# A nanobody against a DUF1488 family protein from Oricola

Target, a DUF1488 family protein: MALKFLDDMSYFDHRRQQMRFVAHDGSKAVSFRIELDAFYSPGIEDSGGETDYLGAFYQNLDAIHAAAQAAYQKGGRSSYFLSNEDLRS

Starting nanobody (both chains are numbered sequentially): QVQLQESGGGLVQPGGSLRLSCAASGSITSLDVVGWYRQAPGKQREPVAISTARRPANYAEPVKGRFTISRDNAQNKVYLQMNSLKPEDTAVYYCWLYESRRTPNSWGQGTQVTVSS

Co-folded model of the target and the binder:
Amino acid sequence: MALKFLDDMSYFDHRRQQMRFVAHDGSKAVSFRIELDAFYSPGIEDSGGETDYLGAFYQNLDAIHAAAQAAYQKGGRSSYFLSNEDLRS
Amino acid sequence: QVQLQESGGGLVQPGGSLRLSCAASGSITSLDVVGWYRQAPGKQREPVAISTARRPANYAEPVKGRFTISRDNAQNKVYLQMNSLKPEDTAVYYCWLYESRRTPNSWGQGTQVTVSS
Repeated sequence: MALKFLDDMSYFDHRRQQMRFVAHDGSKAVSFRIELDAFYSPGIEDSGGETDYLGAFYQNLDAIHAAAQAAYQKGGRSSYFLSNEDLRS
Repeated sequence: QVQLQESGGGLVQPGGSLRLSCAASGSITSLDVVGWYRQAPGKQREPVAISTARRPANYAEPVKGRFTISRDNAQNKVYLQMNSLKPEDTAVYYCWLYESRRTPNSWGQGTQVTVSS
């Protein structure tokens, strides 16, 4: 049941304001979406754009992967949505 | 953990160019994410360019069209070509690597870029 994440396939969905990323459980593909607000805190300004979001995503990726793994173990689905609450500690 | 070492910084006049190089002590693969960050005096470190193998590189708005990130996985190097440099580009530039199979978030020691007349 351990997910193998494909970090080079991650991208930011501007319309939904979410990062998308993918993992595999053996041959089974599992997709994830995570709200920008779950891992990115804008500074003094609404800074930057996609480069800042990608930077924050990768800086928090250990926590994001842990939350994704925990969600997957509960449901065994092929698609998940993660929020602030999923990353809480 | 991969060790990263930047070089190529220095003093340059406005409008000039520099090419930063980052040597990695371990293999860089097509699955790794690489990038350049910078930190100006009194400011937070900010991403400048991030490259993944499967999508076009991402650039911070102030550097779009002027900076180009590239990599040579065979030589374990990452580059940042900086053209049309401006005084506001003055910062310490850090090479960054995310390596999914090892300790993630490897950082270089930084190389100073100063753009001044």

All structures and binding outcomes here are computed predictions, not measurements.

## CDR2 and CDR3

Round 1. If the binder carried A53P, R54L, R55Q and N58A, all in CDR2, would its binding get stronger?

Result: Yes, it is predicted to get stronger, and this design becomes the incumbent, the best so far. Binder R55 only rests against target Y11, whereas Q55 also reaches target F12 and hydrogen-bonds to its backbone. P53 makes a new contact with target D8. L54 keeps target M9 but gives up arginine's salt bridge to D8, and the small A58 keeps target E50 while releasing T51 and L54.

Elsewhere, binder L31 meets target D8, binder T52 meets target L54, and binder Y98 hydrogen-bonds to target D7, while binder Y59 and A60 lose their backbone hydrogen bonds to target T51. The new grip around target D7 to F12 plausibly outweighs the losses, though no single swap can take the credit.

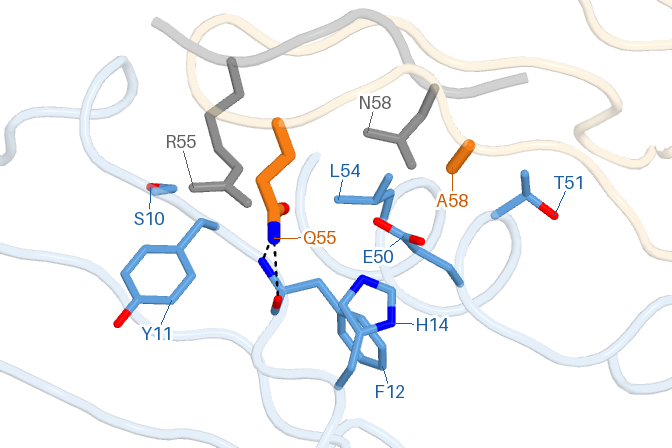
Binder N58A and R55Q near target Y11, F12, E50, T51 and L54, with old side chains gray, new ones orange and target residues blue. Only one of the repeated predictions is pictured each time, with dashes for its possible hydrogen bonds; a bond that most other predictions lack is treated as absent in the text.

Round 2. How would you characterise the impact of R102E, in CDR3, on the bound state?

Result: The bound state is predicted to be destabilised, so the incumbent stays. Neither side chain holds a steady contact, though binder T52 loses touch with target L54. Glutamate may be unwelcome near the acidic target D7 and D62, but the contacts do not establish that.

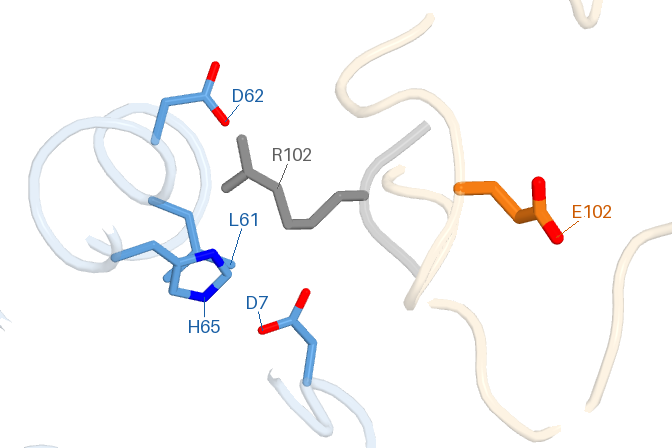
Binder R102E with target D7, L61, D62 and H65.

## CDR1, CDR2 and the target's helical face

Round 3. How would L31N, V33Y, Q55I and R101Y change the interaction with the target?

Result: They are predicted to weaken it greatly, and the incumbent stays. The variant has no reliable placement, so only the old contacts can be read. Binder L31 lies against target D8, V33 against target Y58, and R101 just grazes target D7. Isoleucine cannot make the side-chain hydrogen bond that Q55 offers target F12, and tyrosine at 33 may crowd target Y58.

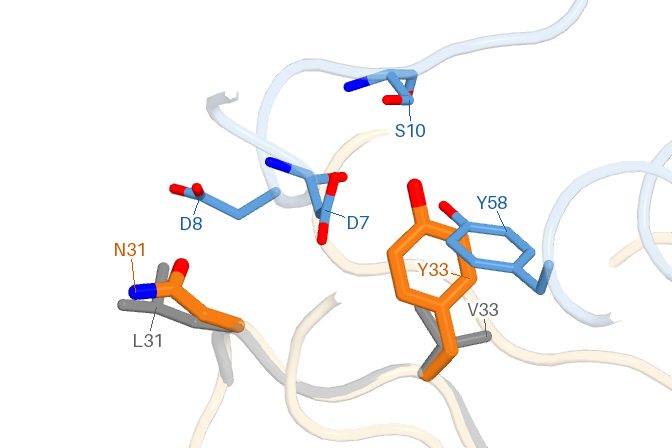
Binder V33Y and L31N, overlaid on the earlier pose, with target D7, D8, S10 and Y58.

Round 4. What is the expected binding outcome of V33L with A58Y?

Result: Probably much diminished binding, with no trustworthy pose, and neither swap is kept. Both enlarge a binder side chain that already touches the target's helix: V33 at target Y58, and A58 at target E50. Crowding is a reasonable inference, but either swap could be responsible.

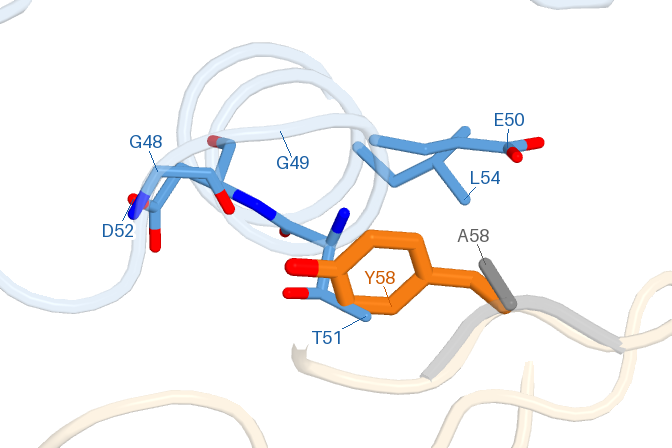
Binder A58Y, overlaid on the earlier pose, with target E50, T51, D52 and L54.

Round 5. Do L31N, I50T, A58P and N105Y improve, impair or maintain binding?

Result: They likely impair it severely, and the incumbent stands. The modelled complex is too uncertain to give new contacts. In the incumbent, binder L31 touches target D8, I50 target L54 and A58 target E50, while N105 brushes target Y58 and Q59. Threonine at 50 offers the target's leucine less nonpolar surface, and proline at 58 could distort the binder's backbone.

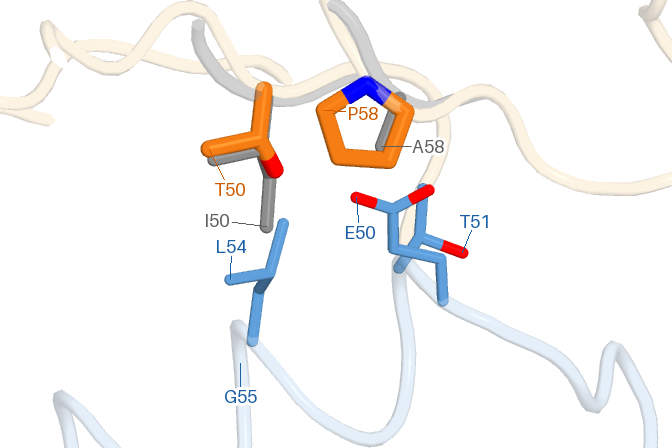
Binder A58P and I50T, overlaid on the earlier pose, with target E50, T51, L54 and G55.

Round 6. How would L31R, T52P, Q55Y and R102A change the binder's engagement with the target?

Result: They weaken predicted engagement and are dropped. Binder R31 adds a salt bridge to target D8, but P52 only skims target L54, which threonine contacted properly. Binder Y55 lies against target S10 and Y11, losing both the contact and the hydrogen bond with F12. Position 102 makes no steady contact either way. The salt bridge apparently does not repay the CDR2 losses.

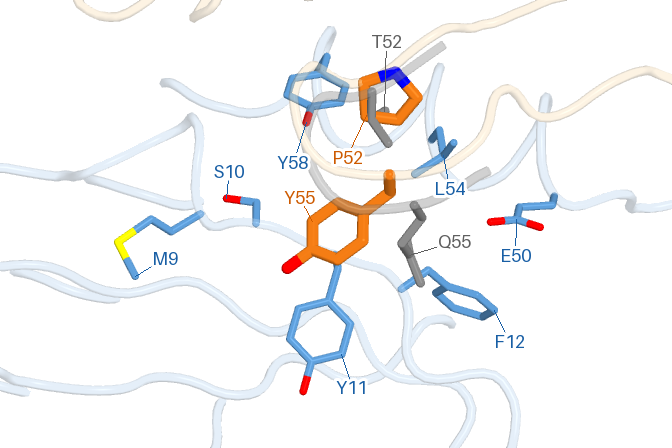
Binder Q55Y and T52P with target S10, Y11, F12, L54 and Y58.

## CDR3 and the surroundings of target D7 and D8

Round 7. If the binder carried P104S, in CDR3, would its binding get stronger?

Result: Yes, the prediction is stronger binding, and S104 joins the incumbent. Neither residue makes a steady contact with the target, so contacts do not explain the gain. Removing proline's constraint may let the loop settle more comfortably.

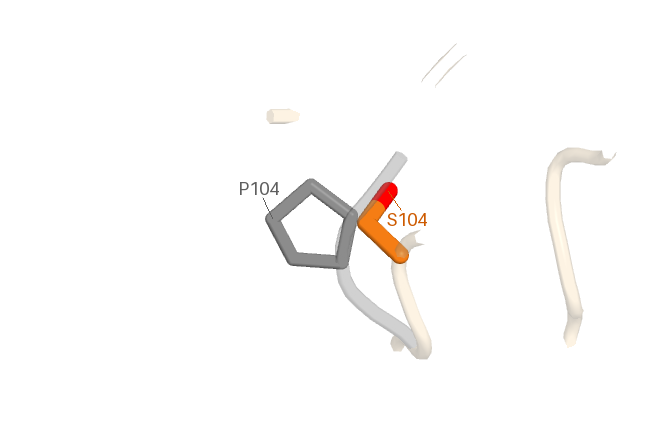
Binder P104S, with no target residue close enough to be drawn.

Round 8. What impact do L31Y, T52K, P53D and Y98F have on the bound state?

Result: The modelled bound state is destabilised, and the incumbent stays. Binder Y31 and D53 both lose target D8, and the aspartate may be repelled by it. F98 keeps target Y58 and L61 but, lacking tyrosine's hydroxyl, loses the hydrogen bond to D7. Binder K52 trades target L54 for Y58 and a hydrogen bond to the D7 backbone.

Binder T103 gains target L61 and a hydrogen bond to D62. Against that, binder L54 leaves target M9, Q55 loses its packing with target F12, and N105 loses a hydrogen bond to the target's Y58 backbone. The looser hold on the target's loop and strand seems to outweigh the gains.

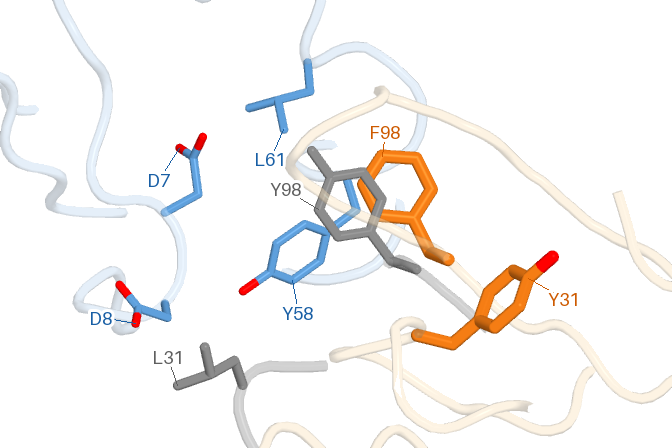
Binder Y98F and L31Y with target D7, D8, Y58 and L61.

Round 9. How would L31M, V33A, Q55Y and S100A change the interaction?

Result: They are predicted to weaken it sharply, leaving no dependable pose, and none is kept. Binder L31 touches target D8, and S100 is only marginally in contact with D7 and D8. The likelier costs are replacing Q55, the partner of target F12, and shrinking V33 against target Y58. Since designs with larger residues at 33 also lose, a close fit may matter there.

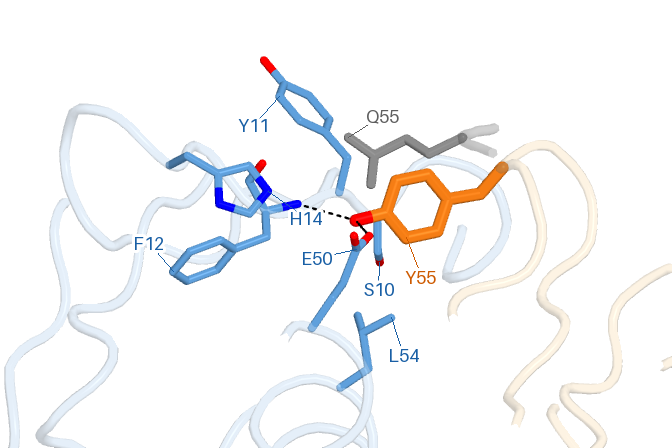
Binder Q55Y with target S10, Y11, F12 and H14.

Round 10. What is the expected binding outcome of L31A in CDR1 with A57P in CDR2?

Result: Probably improved binding, and both swaps enter the incumbent. Binder A31 still touches target D8, so leucine's bulk appears unnecessary beside that charged residue. Position 57 has no steady contact before or after, though proline might stiffen CDR2 in a useful shape. The contacts do not show which swap helps.

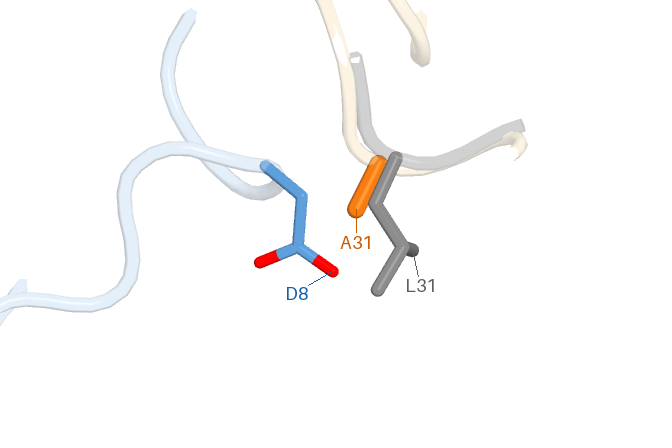
Binder L31A beside target D8.

## The helix and strand contacts

Round 11. Do V33W, I50Q, Q55Y and W96R improve, impair or maintain binding?

Result: They likely impair it heavily, and the incumbent remains. The variant cannot be placed with any certainty. In the incumbent, binder V33 and W96 meet target Y58, W96 also meets Q59, and I50 covers target T51 and L54. Adding bulk, polarity and charge to this largely nonpolar patch probably spoils the fit, while Q55's link to target F12 is also at stake.

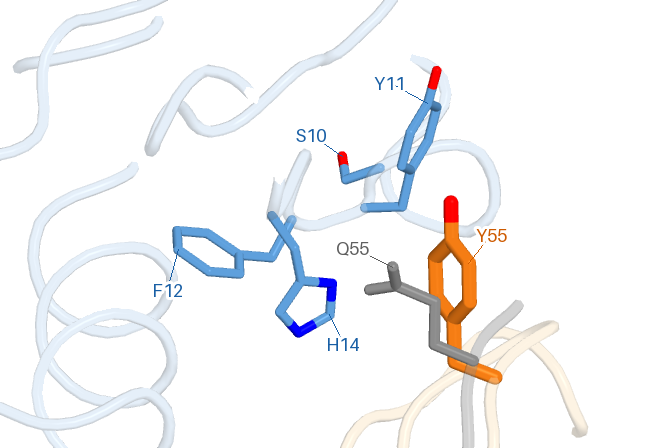
Binder Q55Y, overlaid on the earlier pose, with target S10, Y11, F12 and H14.

Round 12. How would P53A, L54R, Q55D and T103S change engagement?

Result: They weaken predicted engagement greatly and are discarded. Binder A53 still touches target D8, and R54 keeps target M9 and Y11 while adding a hydrogen bond to the M9 backbone. Position 103 remains at the fringe. The clearest loss is at binder D55, which hardly reaches target Y11 and F12 and forms no hydrogen bond. Aspartate is shorter than glutamine and lacks its amide donor, which may explain much of the drop.

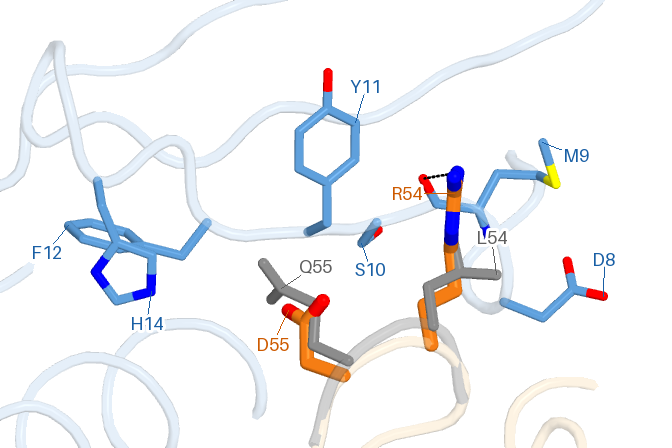
Binder L54R and Q55D with target D8, M9, Y11 and F12.

Round 13. If the binder carried S100G, in CDR3, would its binding get stronger?

Result: No, it is predicted to weaken instead, so serine stays. Binder S100 grazes target D7 and D8, and glycine grazes only D7. Further off, binder W96 and N105 both lose their packing with target Q59, suggesting that glycine's flexibility unsettles the loop.

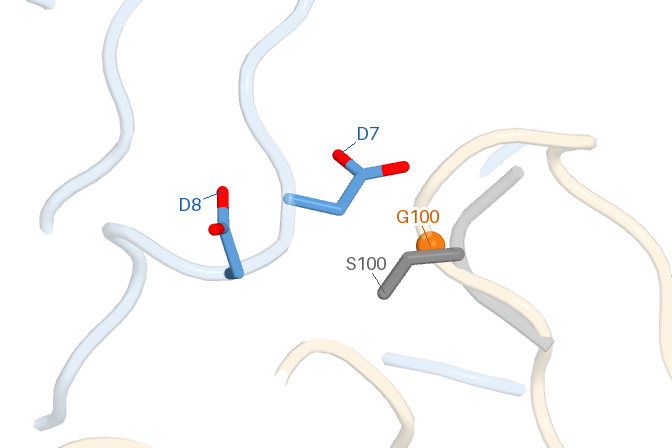
Binder S100G with target D7 and D8.

Round 14. What impact do V33G and W96A have on the bound state?

Result: The bound state is predicted to be strongly destabilised, with no credible pose, and the incumbent holds. Binder V33 and W96 both support target Y58, and W96 also touches Q59. Stripping both side chains presumably leaves a hollow where the target's aromatic ring rests.

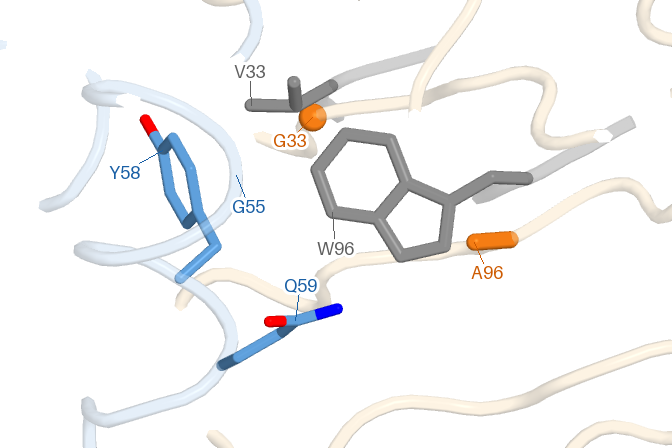
Binder W96A and V33G with target G55, Y58 and Q59.

Round 15. How would I50N, in CDR2, change the interaction?

Result: It is predicted to weaken it greatly, so isoleucine stays. Binder N50 keeps target T51 and hydrogen-bonds to its backbone, but loses target L54. Binder E61 gains a backbone hydrogen bond with target S47, and binder P62 touches that serine too. As a lone swap, this is good evidence that the new contacts cannot replace nonpolar packing against target L54, consistent with the losing designs carrying threonine or glutamine at 50.

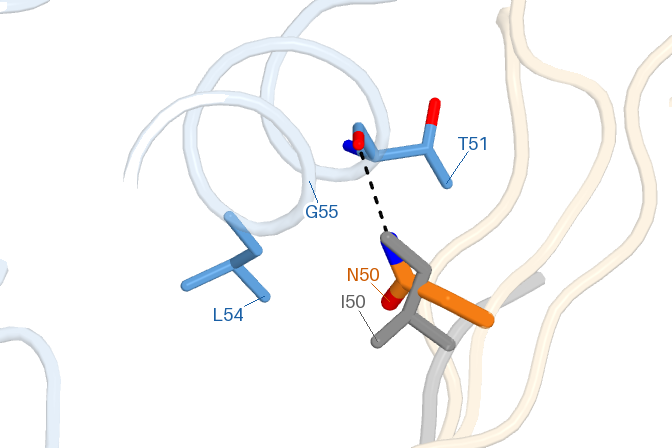
Binder I50N with target T51, L54 and G55.

Round 16. What is the expected binding outcome of P53A with Q55R?

Result: Probably much diminished binding, and the incumbent stays. Both swaps restore starting residues. Binder A53 only brushes target D8, and R55 keeps target Y11 but loses F12 and its hydrogen bond. Binder T52 also loses target L54, W96 loses target Q59, and N105 loses its bond to the target's Y58 backbone. P53 and Q55 together seem to help seat the whole interface, though their shares cannot be separated.

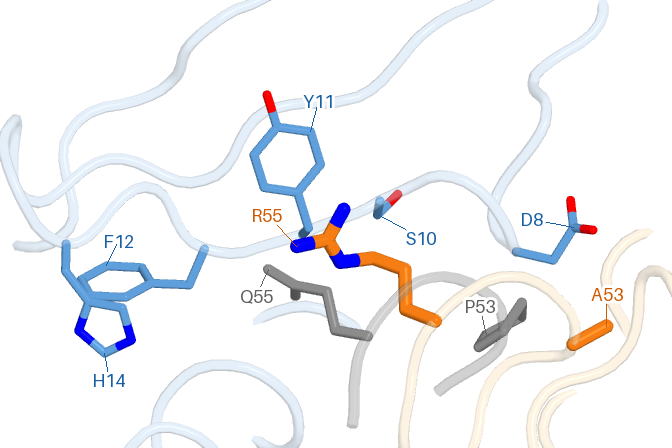
Binder Q55R and P53A with target D8, Y11 and F12.

## The edges of the helical face

Round 17. Does Y59S, in CDR2, improve, impair or maintain binding?

Result: It likely maintains it, and the incumbent is retained. Either binder residue makes only glancing contact with target T51, so the ring appears to contribute little.

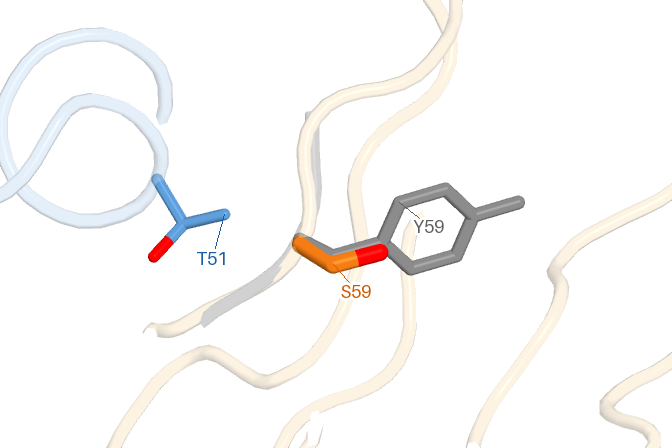
Binder Y59S beside target T51.

Round 18. How would N105H, in CDR3, change engagement?

Result: It leaves predicted engagement about unchanged and is not adopted. Histidine preserves asparagine's hydrogen bond to the target's Y58 backbone and its contact with Q59, and adds packing against Y58. Meanwhile binder P47 loses target D52, binder T52 loses target L54, and W96 loses target Q59. The gain and losses may roughly cancel.

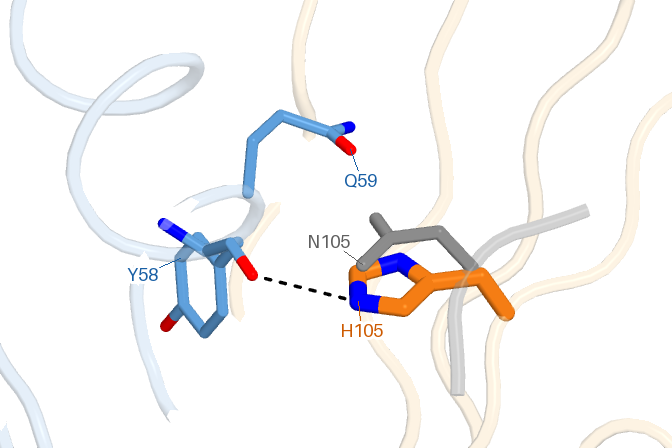
Binder N105H with target Y58 and Q59.

## The whole interface

The best design comes from round 10 and carries L31A, A53P, R54L, R55Q, A57P, N58A and P104S. It is predicted to bind far better than the starting nanobody, with a confidently modelled interface.

Final sequence: QVQLQESGGGLVQPGGSLRLSCAASGSITSADVVGWYRQAPGKQREPVAISTPLQPPAYAEPVKGRFTISRDNAQNKVYLQMNSLKPEDTAVYYCWLYESRRTSNSWGQGTQVTVSS

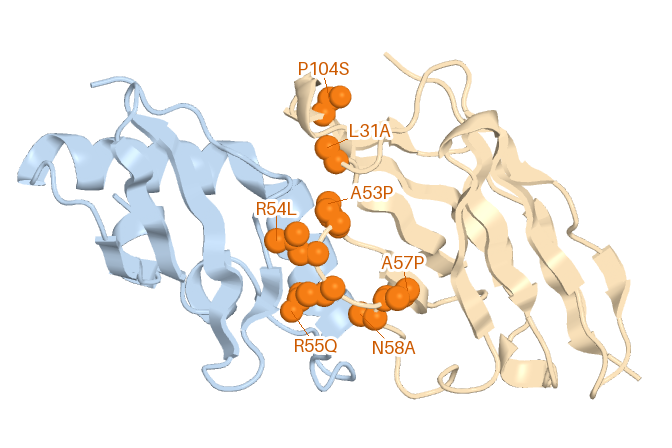
The final complex, target pale blue and binder pale orange, with side chains that differ from the start shown as orange spheres.

What does this target want from a binder?

On the target's helix, the predictions favor nonpolar packing: binder I50 against target T51 and L54, and V33, W96 and Y98 around target Y58. The isoleucine has the most direct support. Every design replacing V33 or W96 fares far worse, though always with other swaps present. Around this patch, binder Y37 hydrogen-bonds to target Q59, asparagine or histidine at 105 bonds to the target's Y58 backbone, and binder P47, T52 and the small A58 add packing.

On the target's loop and strand, they favor glutamine at binder 55 for the F12 backbone, tyrosine's hydroxyl at 98 for target D7, compact A31 and P53 beside target D8, and binder L54 against target M9 and Y11. A salt bridge to D8 does not appear necessary. Away from direct contact, they favor serine at binder 104 and, together with A31, proline at 57, while position 59 tolerates serine.

They argue against polar residues at binder 50, resizing V33, removing W96, replacing Q55, glycine at 100 and glutamate at 102, and against buying new hydrogen bonds at the cost of established packing.